User: The target is a bacterial ParE-like toxin domain-containing protein of a type II toxin-antitoxin system.

Target sequence: MKVYETQKFRRLREKLKSNTEKDALKNAIVEVVKNPLAYKKLKGEFKDMRRYKYTIDGQERRLIFKIEGDILYLVSFGPREGIYK

Starting antibody Fv, numbered sequentially along each chain: VH: DVQLQESGPSLVKPSQTLSLTCSVTGDSISRATWSWIRKFPGNRLEYMGYVSFKGRTFYNPSLKSRISITRDTSKNQYYLDLNSVTTEDTATYYCANGGLEYWGQGTLVTVSA VL: DIVLTQSPATLSVTPGNSVSLSCRASQSIILFLHWYQQKSHESPRLLIKFATMSLSGIPSRFSGSGSGTDFTLSINSVETEDFGMYFCQQSLRPSDTFGGGTKLEIK

Folding the sequences together gives this model.
Amino acid sequence: MKVYETQKFRRLREKLKSNTEKDALKNAIVEVVKNPLAYKKLKGEFKDMRRYKYTIDGQERRLIFKIEGDILYLVSFGPREGIYK
Amino acid sequence: DVQLQESGPSLVKPSQTLSLTCSVTGDSISRATWSWIRKFPGNRLEYMGYVSFKGRTFYNPSLKSRISITRDTSKNQYYLDLNSVTTEDTATYYCANGGLEYWGQGTLVTVSA
Amino acid sequence: DIVLTQSPATLSVTPGNSVSLSCRASQSIILFLHWYQQKSHESPRLLIKFATMSLSGIPSRFSGSGSGTDFTLSINSVETEDFGMYFCQQSLRPSDTFGGGTKLEIK
Repeated sequence: MKVYETQKFRRLREKLKSNTEKDALKNAIVEVVKNPLAYKKLKGEFKDMRRYKYTIDGQERRLIFKIEGDILYLVSFGPREGIYK
Repeated sequence: DVQLQESGPSLVKPSQTLSLTCSVTGDSISRATWSWIRKFPGNRLEYMGYVSFKGRTFYNPSLKSRISITRDTSKNQYYLDLNSVTTEDTATYYCANGGLEYWGQGTLVTVSA
Repeated sequence: DIVLTQSPATLSVTPGNSVSLSCRASQSIILFLHWYQQKSHESPRLLIKFATMSLSGIPSRFSGSGSGTDFTLSINSVETEDFGMYFCQQSLRPSDTFGGGTKLEIK
């Protein structure tokens, strides 16, 4: 499976400074690429997106991705608020 | 179970178009992404580009004006055309899936007068 | 463009010894680094994907580590069938790029 990042994902990733945040994101990506179809599609206007939830110091984060054929797009990550913008 | 095999000429003259075919068995090409890679003398590998499951293409910028990747889903084949070749295009050409997990056997193409 | 630098260029080893092969990226590629083996007159064989994930059927003596810019392929107790070329490849940024390779040869 080919994996790409969107420009939004790249901008968010390049702003990360905390090693804890970087490691958590890396681990989330690893879990998603192991079995990406195990994560159900979202509902509503983002129905083509899927999410993986992870936690940093008790606070929820989400990794948002999309699967089109055999291509996985890393779309966004972070706290629940504003993640879909 | 997925198998890929390159076919085409082994010798091409400078300024001609190098045309190769990849035949895929064990899976439908319409549902996946398919790549071309080449290996130069001296063991340098170069990713050339892909055609996606939707038929979208990506080309290595170093080749963009010369390269075309197409497919024929009814024959389960995809193709490489490289225009205006020079002796520097002499390489072993491989077809592979998008994740580069399954590779063809490779075909040596020599560009010589 | 992301440059992958592999070292050493050649590694001579007696079978039974363990080795480590290095791949360094010019900028962070997170975990989007893959390792290939290529023996003479064969196609590349994917050993490790996403820095650490072994493919099915790959001997357990092969393992990958690292993230960001520094990656390692380790071969514990090298066997005679392991001699050949090893390449790293990044897939974070199209166009994908390959390292220059490490030749593993018998000492």

Model: Every structure and effect described here is computed by modelling the interface, not measured.

User: The first round makes two edits in light CDR3, P to V at position 94 and D to E at position 96. What happens?

Model: The pair outperforms the starting design in silico and becomes the current lead. Light V94 rests on target Y4, as proline did. Light E96 keeps the salt bridge to target K2 and adds a hydrogen bond to Y4, while heavy T33 and Y47 also gain contact with K2. Glutamate's longer reach may help, though neither edit is tested alone.

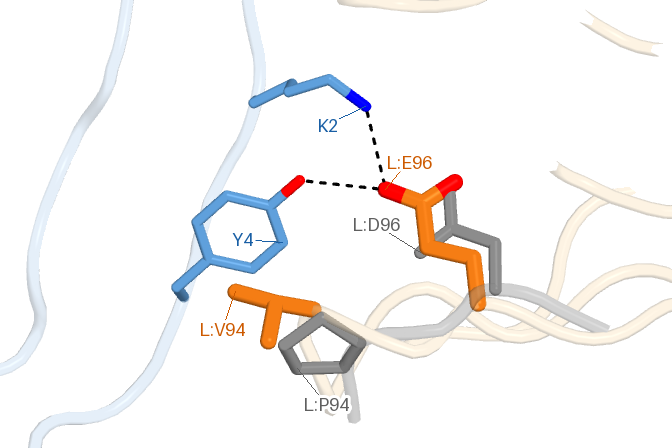
Light D to E at position 96 and P to V at position 94, with old side chains gray, new ones orange and target K2 and Y4 blue. The close-ups each come from a single predicted structure, whose polar contacts are dashed; the discussion ignores those that don't recur across predictions.

User: What about L to I at position 92 in the same loop?

Model: It outperforms the current lead in silico and is kept. Light I92 still packs against target E5 and now forms a backbone-to-backbone hydrogen bond with it. Isoleucine favors an extended backbone, which may help the loop pair with this target strand.

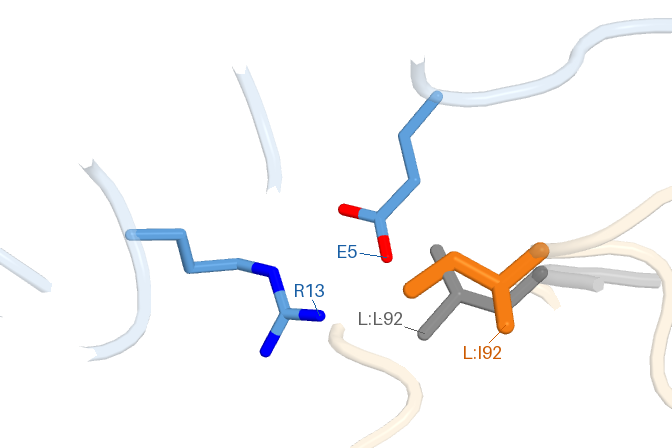
Light L to I at position 92, with target E5 and R13.

User: In heavy CDR2, what do F to Y at position 53 and R to M at position 56 do?

Model: Together they underperform in silico, so both are dropped. Heavy Y53 lies against target E68 and G69, just as phenylalanine did. Heavy R56 only grazed E68, and methionine makes no lasting contact. Light L31 also loses target K26, but these small shifts don't show which edit is responsible.

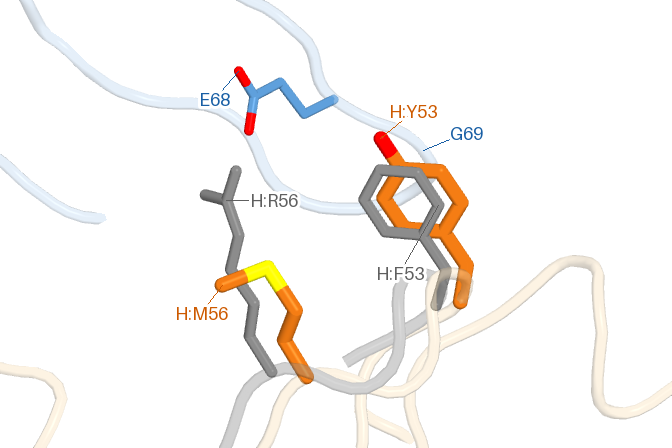
Heavy F to Y at position 53 and R to M at position 56, with target E68 and G69.

User: And T to V at position 33, in heavy CDR1?

Model: Valine underperforms in silico and is set aside. Heavy T33 hydrogen-bonds to target D70 through both backbone and side chain. Valine has a similar shape, keeps the backbone bond and touches target K2, D70 and I71, but it has no hydroxyl. The added packing apparently cannot replace that polar partner for the aspartate.

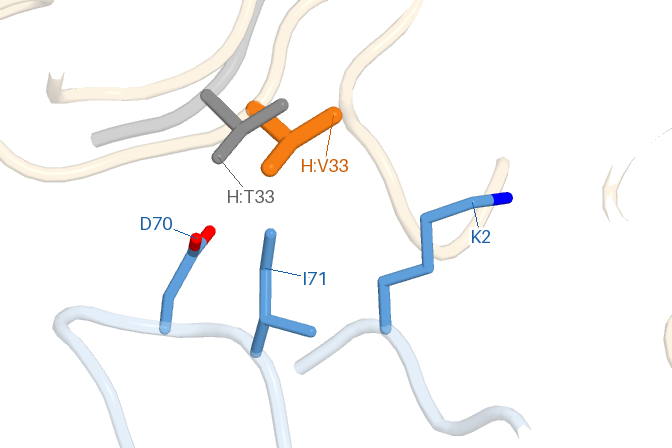
Heavy T to V at position 33, with target K2, D70 and I71.

User: How does I to M at position 30, in light CDR1, fare?

Model: In silico it underperforms, and isoleucine stays. Light I30 packs against target R13, K26 and I29, whereas methionine retains only R13. Light I92 also loses its backbone bond to target E5, and light E96 its packing on target Y4. A compact, branched side chain seems to seat better between these helices than a flexible one.

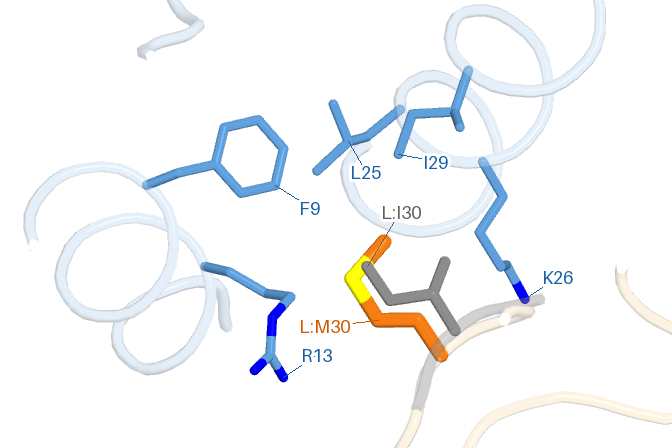
Light I to M at position 30, with target R13, K26 and I29.

User: Nearby in the light chain, what about F to I at position 32?

Model: This edit outperforms the current lead in silico and is carried forward. Light F32 packed on target V3 and L74, which isoleucine only brushes, but light S28 gains a backbone hydrogen bond to target R13. Removing the bulky ring may let the loop settle differently.

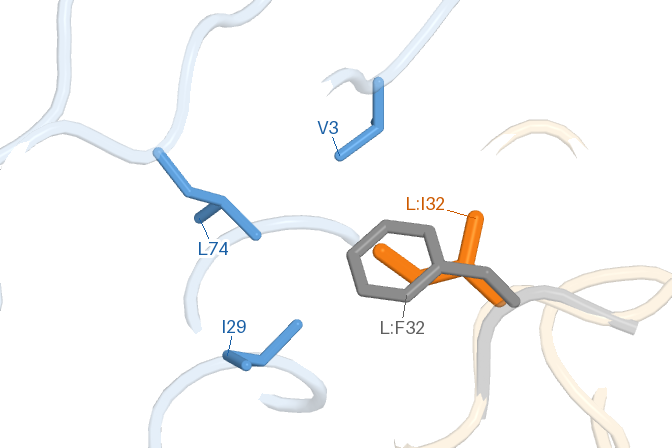
Light F to I at position 32, with target V3, I29 and L74.

User: Next come G to A at position 99, in heavy CDR3, and V back to P at position 94 in the light chain. What is the result?

Model: The combination outperforms in silico, and both edits join the current lead. Heavy G99 hardly reached target M1 and K2, while alanine packs against M1. Light P94 sits on target Y4, as valine did. Heavy T33, Y47 and Y50 lose their contacts with K2. The new nonpolar contact may outweigh those losses, though proline could contribute too.

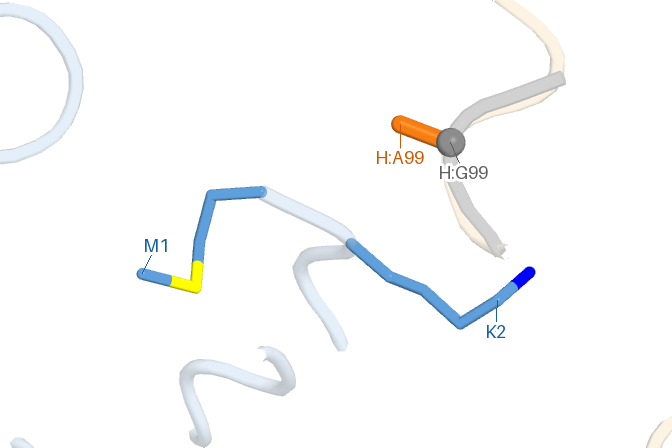
Heavy G to A at position 99, with target M1 and K2.

User: What follows from heavy T to S at position 33 with S to R at position 91 in light CDR3?

Model: That design underperforms in silico and is discarded. Heavy S33 preserves the hydrogen bonds to target D70. Light S91 only skimmed target V3 and Y4, and arginine now puts a positive charge near target K2. Although heavy Y47 and Y50 regain K2, repulsion is a plausible cause. The loss of threonine's methyl group could also matter.

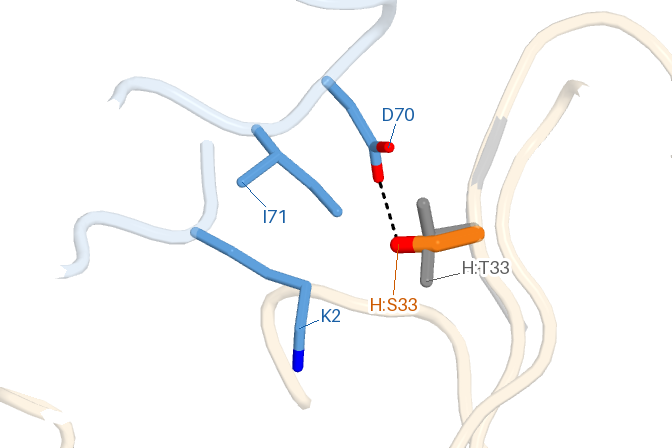
Heavy T to S at position 33, with target K2, D70 and I71.

User: What does I to N at position 30 do in the light chain?

Model: It underperforms by a wide margin in silico, so the current lead stands. Like methionine, light N30 keeps target R13 but lets go of K26 and I29, and a new hydrogen bond from light S28 to R13 does not make up for it. Asparagine's polarity probably suits this nonpolar patch even less.

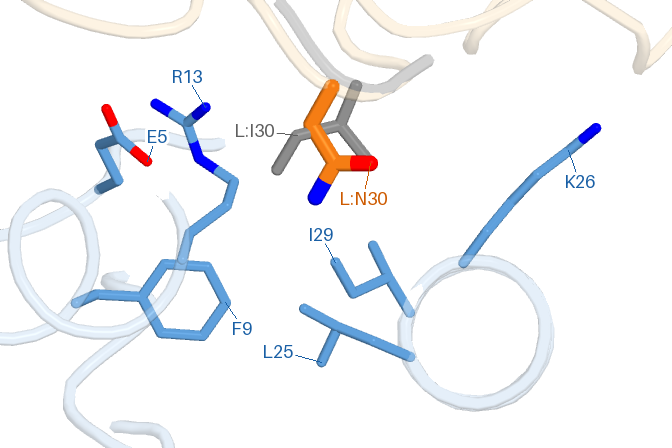
Light I to N at position 30, with target R13, K26 and I29.

User: And its neighbor, light L to P at position 31?

Model: The result is about level in silico, and leucine is retained. Proline covers the same target residues, K26, I29 and V30, and light S67 picks up K26. This helix surface seems to accept different nonpolar shapes here.

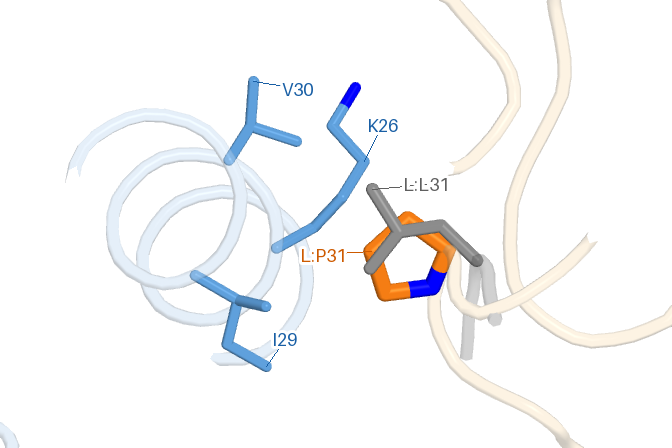
Light L to P at position 31, with target K26, I29 and V30.

User: In light CDR2, how about F to E at position 50?

Model: Glutamate underperforms in silico and is not adopted. Light F50 spans target V3 and V33, while glutamate reaches only V33. Light I32 moves onto V3, but trading an aromatic ring for a charge beside valines is probably costly.

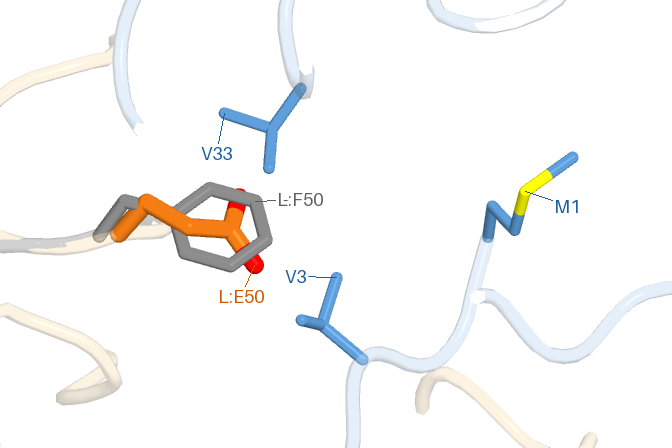
Light F to E at position 50, with target V3 and V33.

User: Take two light edits, S to W at position 28 and R to D at position 93. How do they compare?

Model: They roughly match the current lead in silico, and neither is kept. Light S28 had little contact with target R13, whereas tryptophan makes a backbone hydrogen bond to it and packs on R13, L16 and K22. Light I30 and I92 gain packing as well.

Light R93 formed a salt bridge with target E5 and leaned on R10, despite the positive charges of R10 and R13. Aspartate gives up those contacts and sets a negative charge near E5, and light Q27 loses its bond to R10. Gains and losses may cancel.

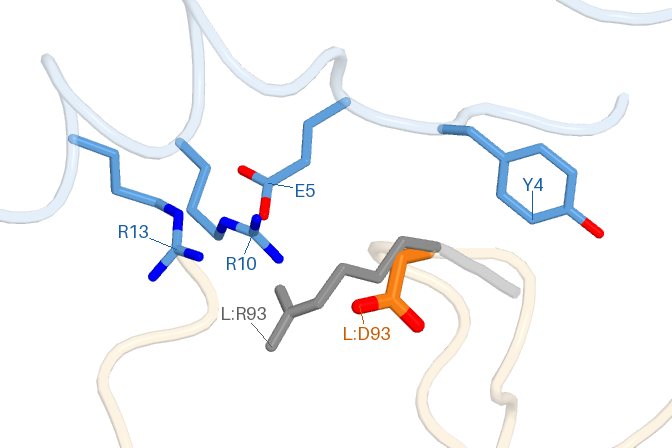
Light R to D at position 93, with target E5, R10 and R13.

User: This round combines heavy F to H at position 53, R to D at position 56 and A to I at position 99 with light L to I at position 31. What happens?

Model: The set outperforms in silico and becomes the current lead. Heavy I99 extends alanine's packing on target M1 to K2. Heavy H53 keeps target E68 and G69, and heavy 56 has no steady contact before or after. Light I31 holds target K26 and I29 but gives up V30. The larger side chain at heavy 99 might help, but no single edit can be credited.

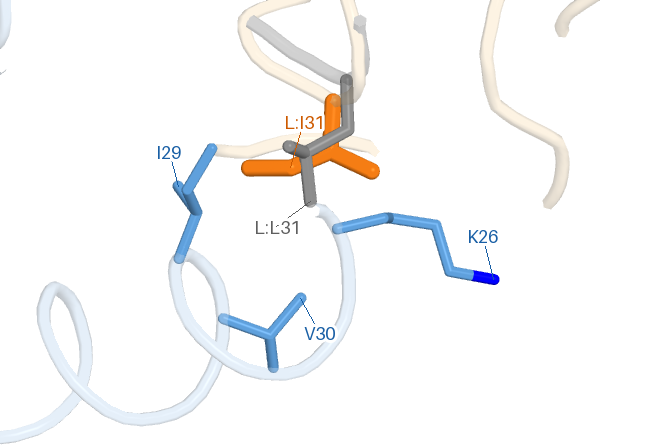
Light L to I at position 31, with target K26, I29 and V30.

User: What about heavy Y to K at position 50, G to H at position 98 and I to G at position 99, plus light R to H at position 93?

Model: In silico this group underperforms, and all four are dropped. Heavy K50 replaces tyrosine's packing on target Y4 with a hydrogen bond. Heavy H98 keeps the backbone bond to target K2 and adds packing on K2, Y4, D70 and I71, but heavy G99 loses M1 and scarcely meets K2. Light H93 turns the salt bridge with target E5 into a hydrogen bond, and light E96 stops packing on Y4. Any of these losses could outweigh the new contacts.

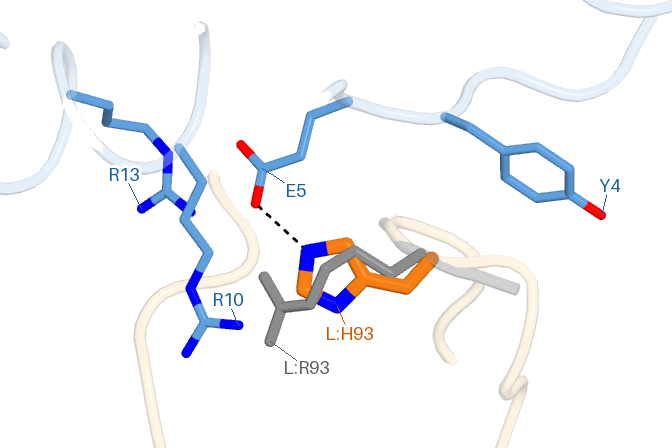
Light R to H at position 93, with target E5, R10 and R13.

User: And heavy I to Q at position 99 alone?

Model: It makes little difference in silico, so isoleucine remains. Glutamine packs on target M1 and K2 just as isoleucine does, suggesting that reach matters more here than being strictly nonpolar.

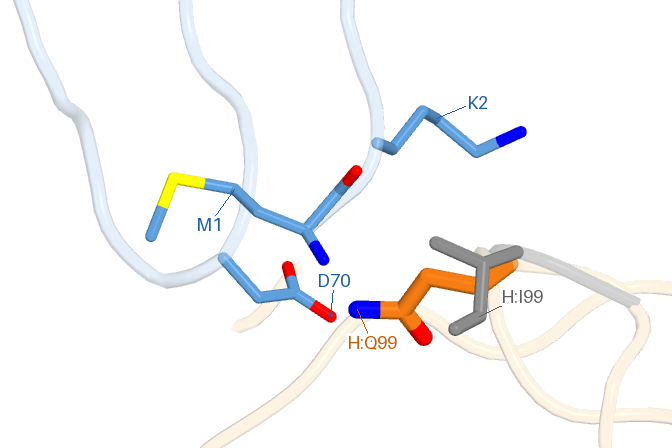
Heavy I to Q at position 99, with target M1 and K2.

User: In light CDR3, what do I to P at position 92 and P to W at position 94 give?

Model: The pair underperforms heavily in silico and is rejected. Light P92 loses the backbone bond and packing with target E5, consistent with proline having no backbone NH to donate. Light W94 loses proline's hold on target Y4, and light Q27 no longer bonds to target R10. Either edit could pull the loop off the strand.

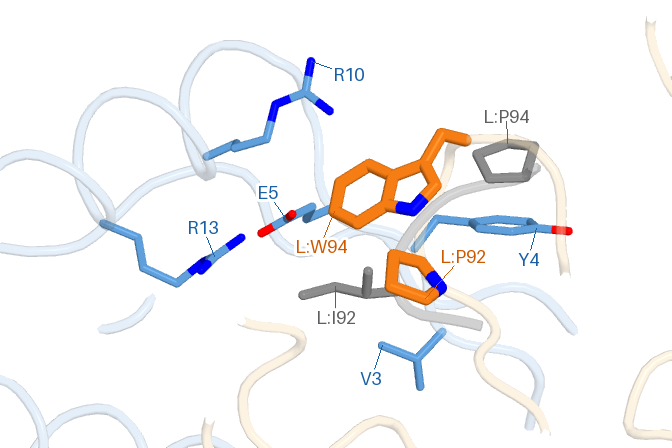
Light I to P at position 92 and P to W at position 94, with target Y4, E5 and R10.

User: How about heavy H back to F at position 53, with L to V at position 55 in light CDR2?

Model: The two designs are about even in silico, so the current lead is unchanged. Either ring at heavy 53 rests on target E68 and G69, and neither residue at light 55 makes lasting contact. This suggests histidine was not the main source of the earlier gain.

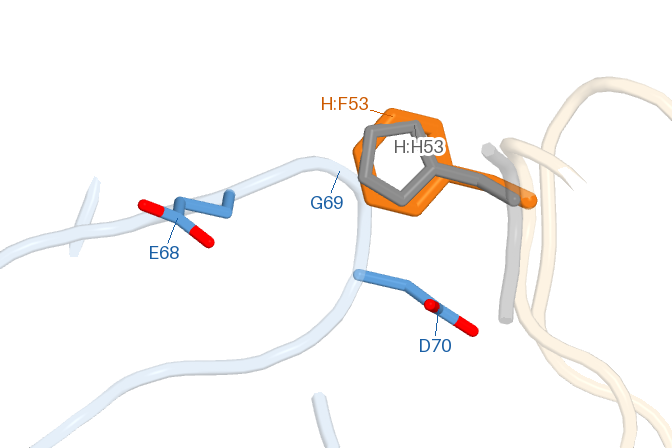
Heavy H to F at position 53, with target E68, G69 and D70.

User: Which design is best overall?

Model: The current lead, which far outperforms the start in silico and has a confidently predicted interface. It differs from the start by heavy H53, D56 and I99, and light I31, I32, I92 and E96.

Final sequence: VH: DVQLQESGPSLVKPSQTLSLTCSVTGDSISRATWSWIRKFPGNRLEYMGYVSHKGDTFYNPSLKSRISITRDTSKNQYYLDLNSVTTEDTATYYCANGILEYWGQGTLVTVSA VL: DIVLTQSPATLSVTPGNSVSLSCRASQSIIIILHWYQQKSHESPRLLIKFATMSLSGIPSRFSGSGSGTDFTLSINSVETEDFGMYFCQQSIRPSETFGGGTKLEIK

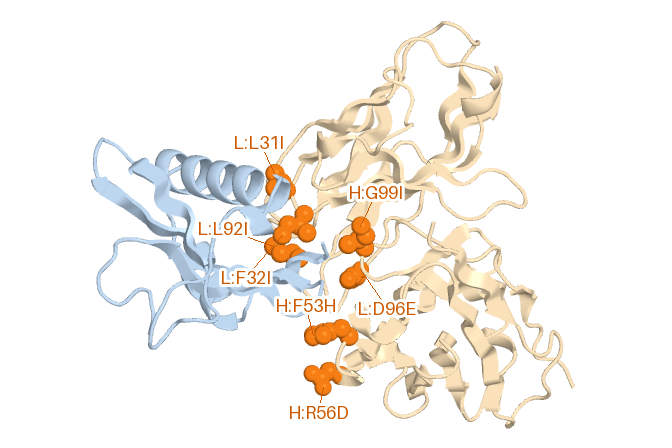
The final complex, with the target pale blue, the binder pale orange and side chains that differ from the start as orange spheres.

User: What does this target want from a binder?

Model: Along the target's first strand, the predictions favor an acidic residue at light 96 for K2 and Y4, isoleucine at light 92 for backbone pairing with E5, and compact proline or valine at light 94 against Y4. Heavy Y50 also covers Y4, the backbone of heavy 98 bonds to K2, and heavy 99 seems to benefit from a side chain that reaches M1. Light R93 pairs with target E5, though it was only replaced alongside other edits.

On the target's helices, the predictions favor isoleucine at light 30, a nonpolar residue at light 31 and phenylalanine at light 50, with isoleucine preferred to phenylalanine at light 32. Around target E68 to D70, they favor a hydroxyl at heavy 33 and accept phenylalanine or histidine at heavy 53.

They argue against flexible or polar replacements at light 30, an acid at light 50 and valine at heavy 33. Less certainly, since these came in combinations, they disfavor a positive charge at light 91 beside target K2, and proline at light 92 with a bulky ring at light 94.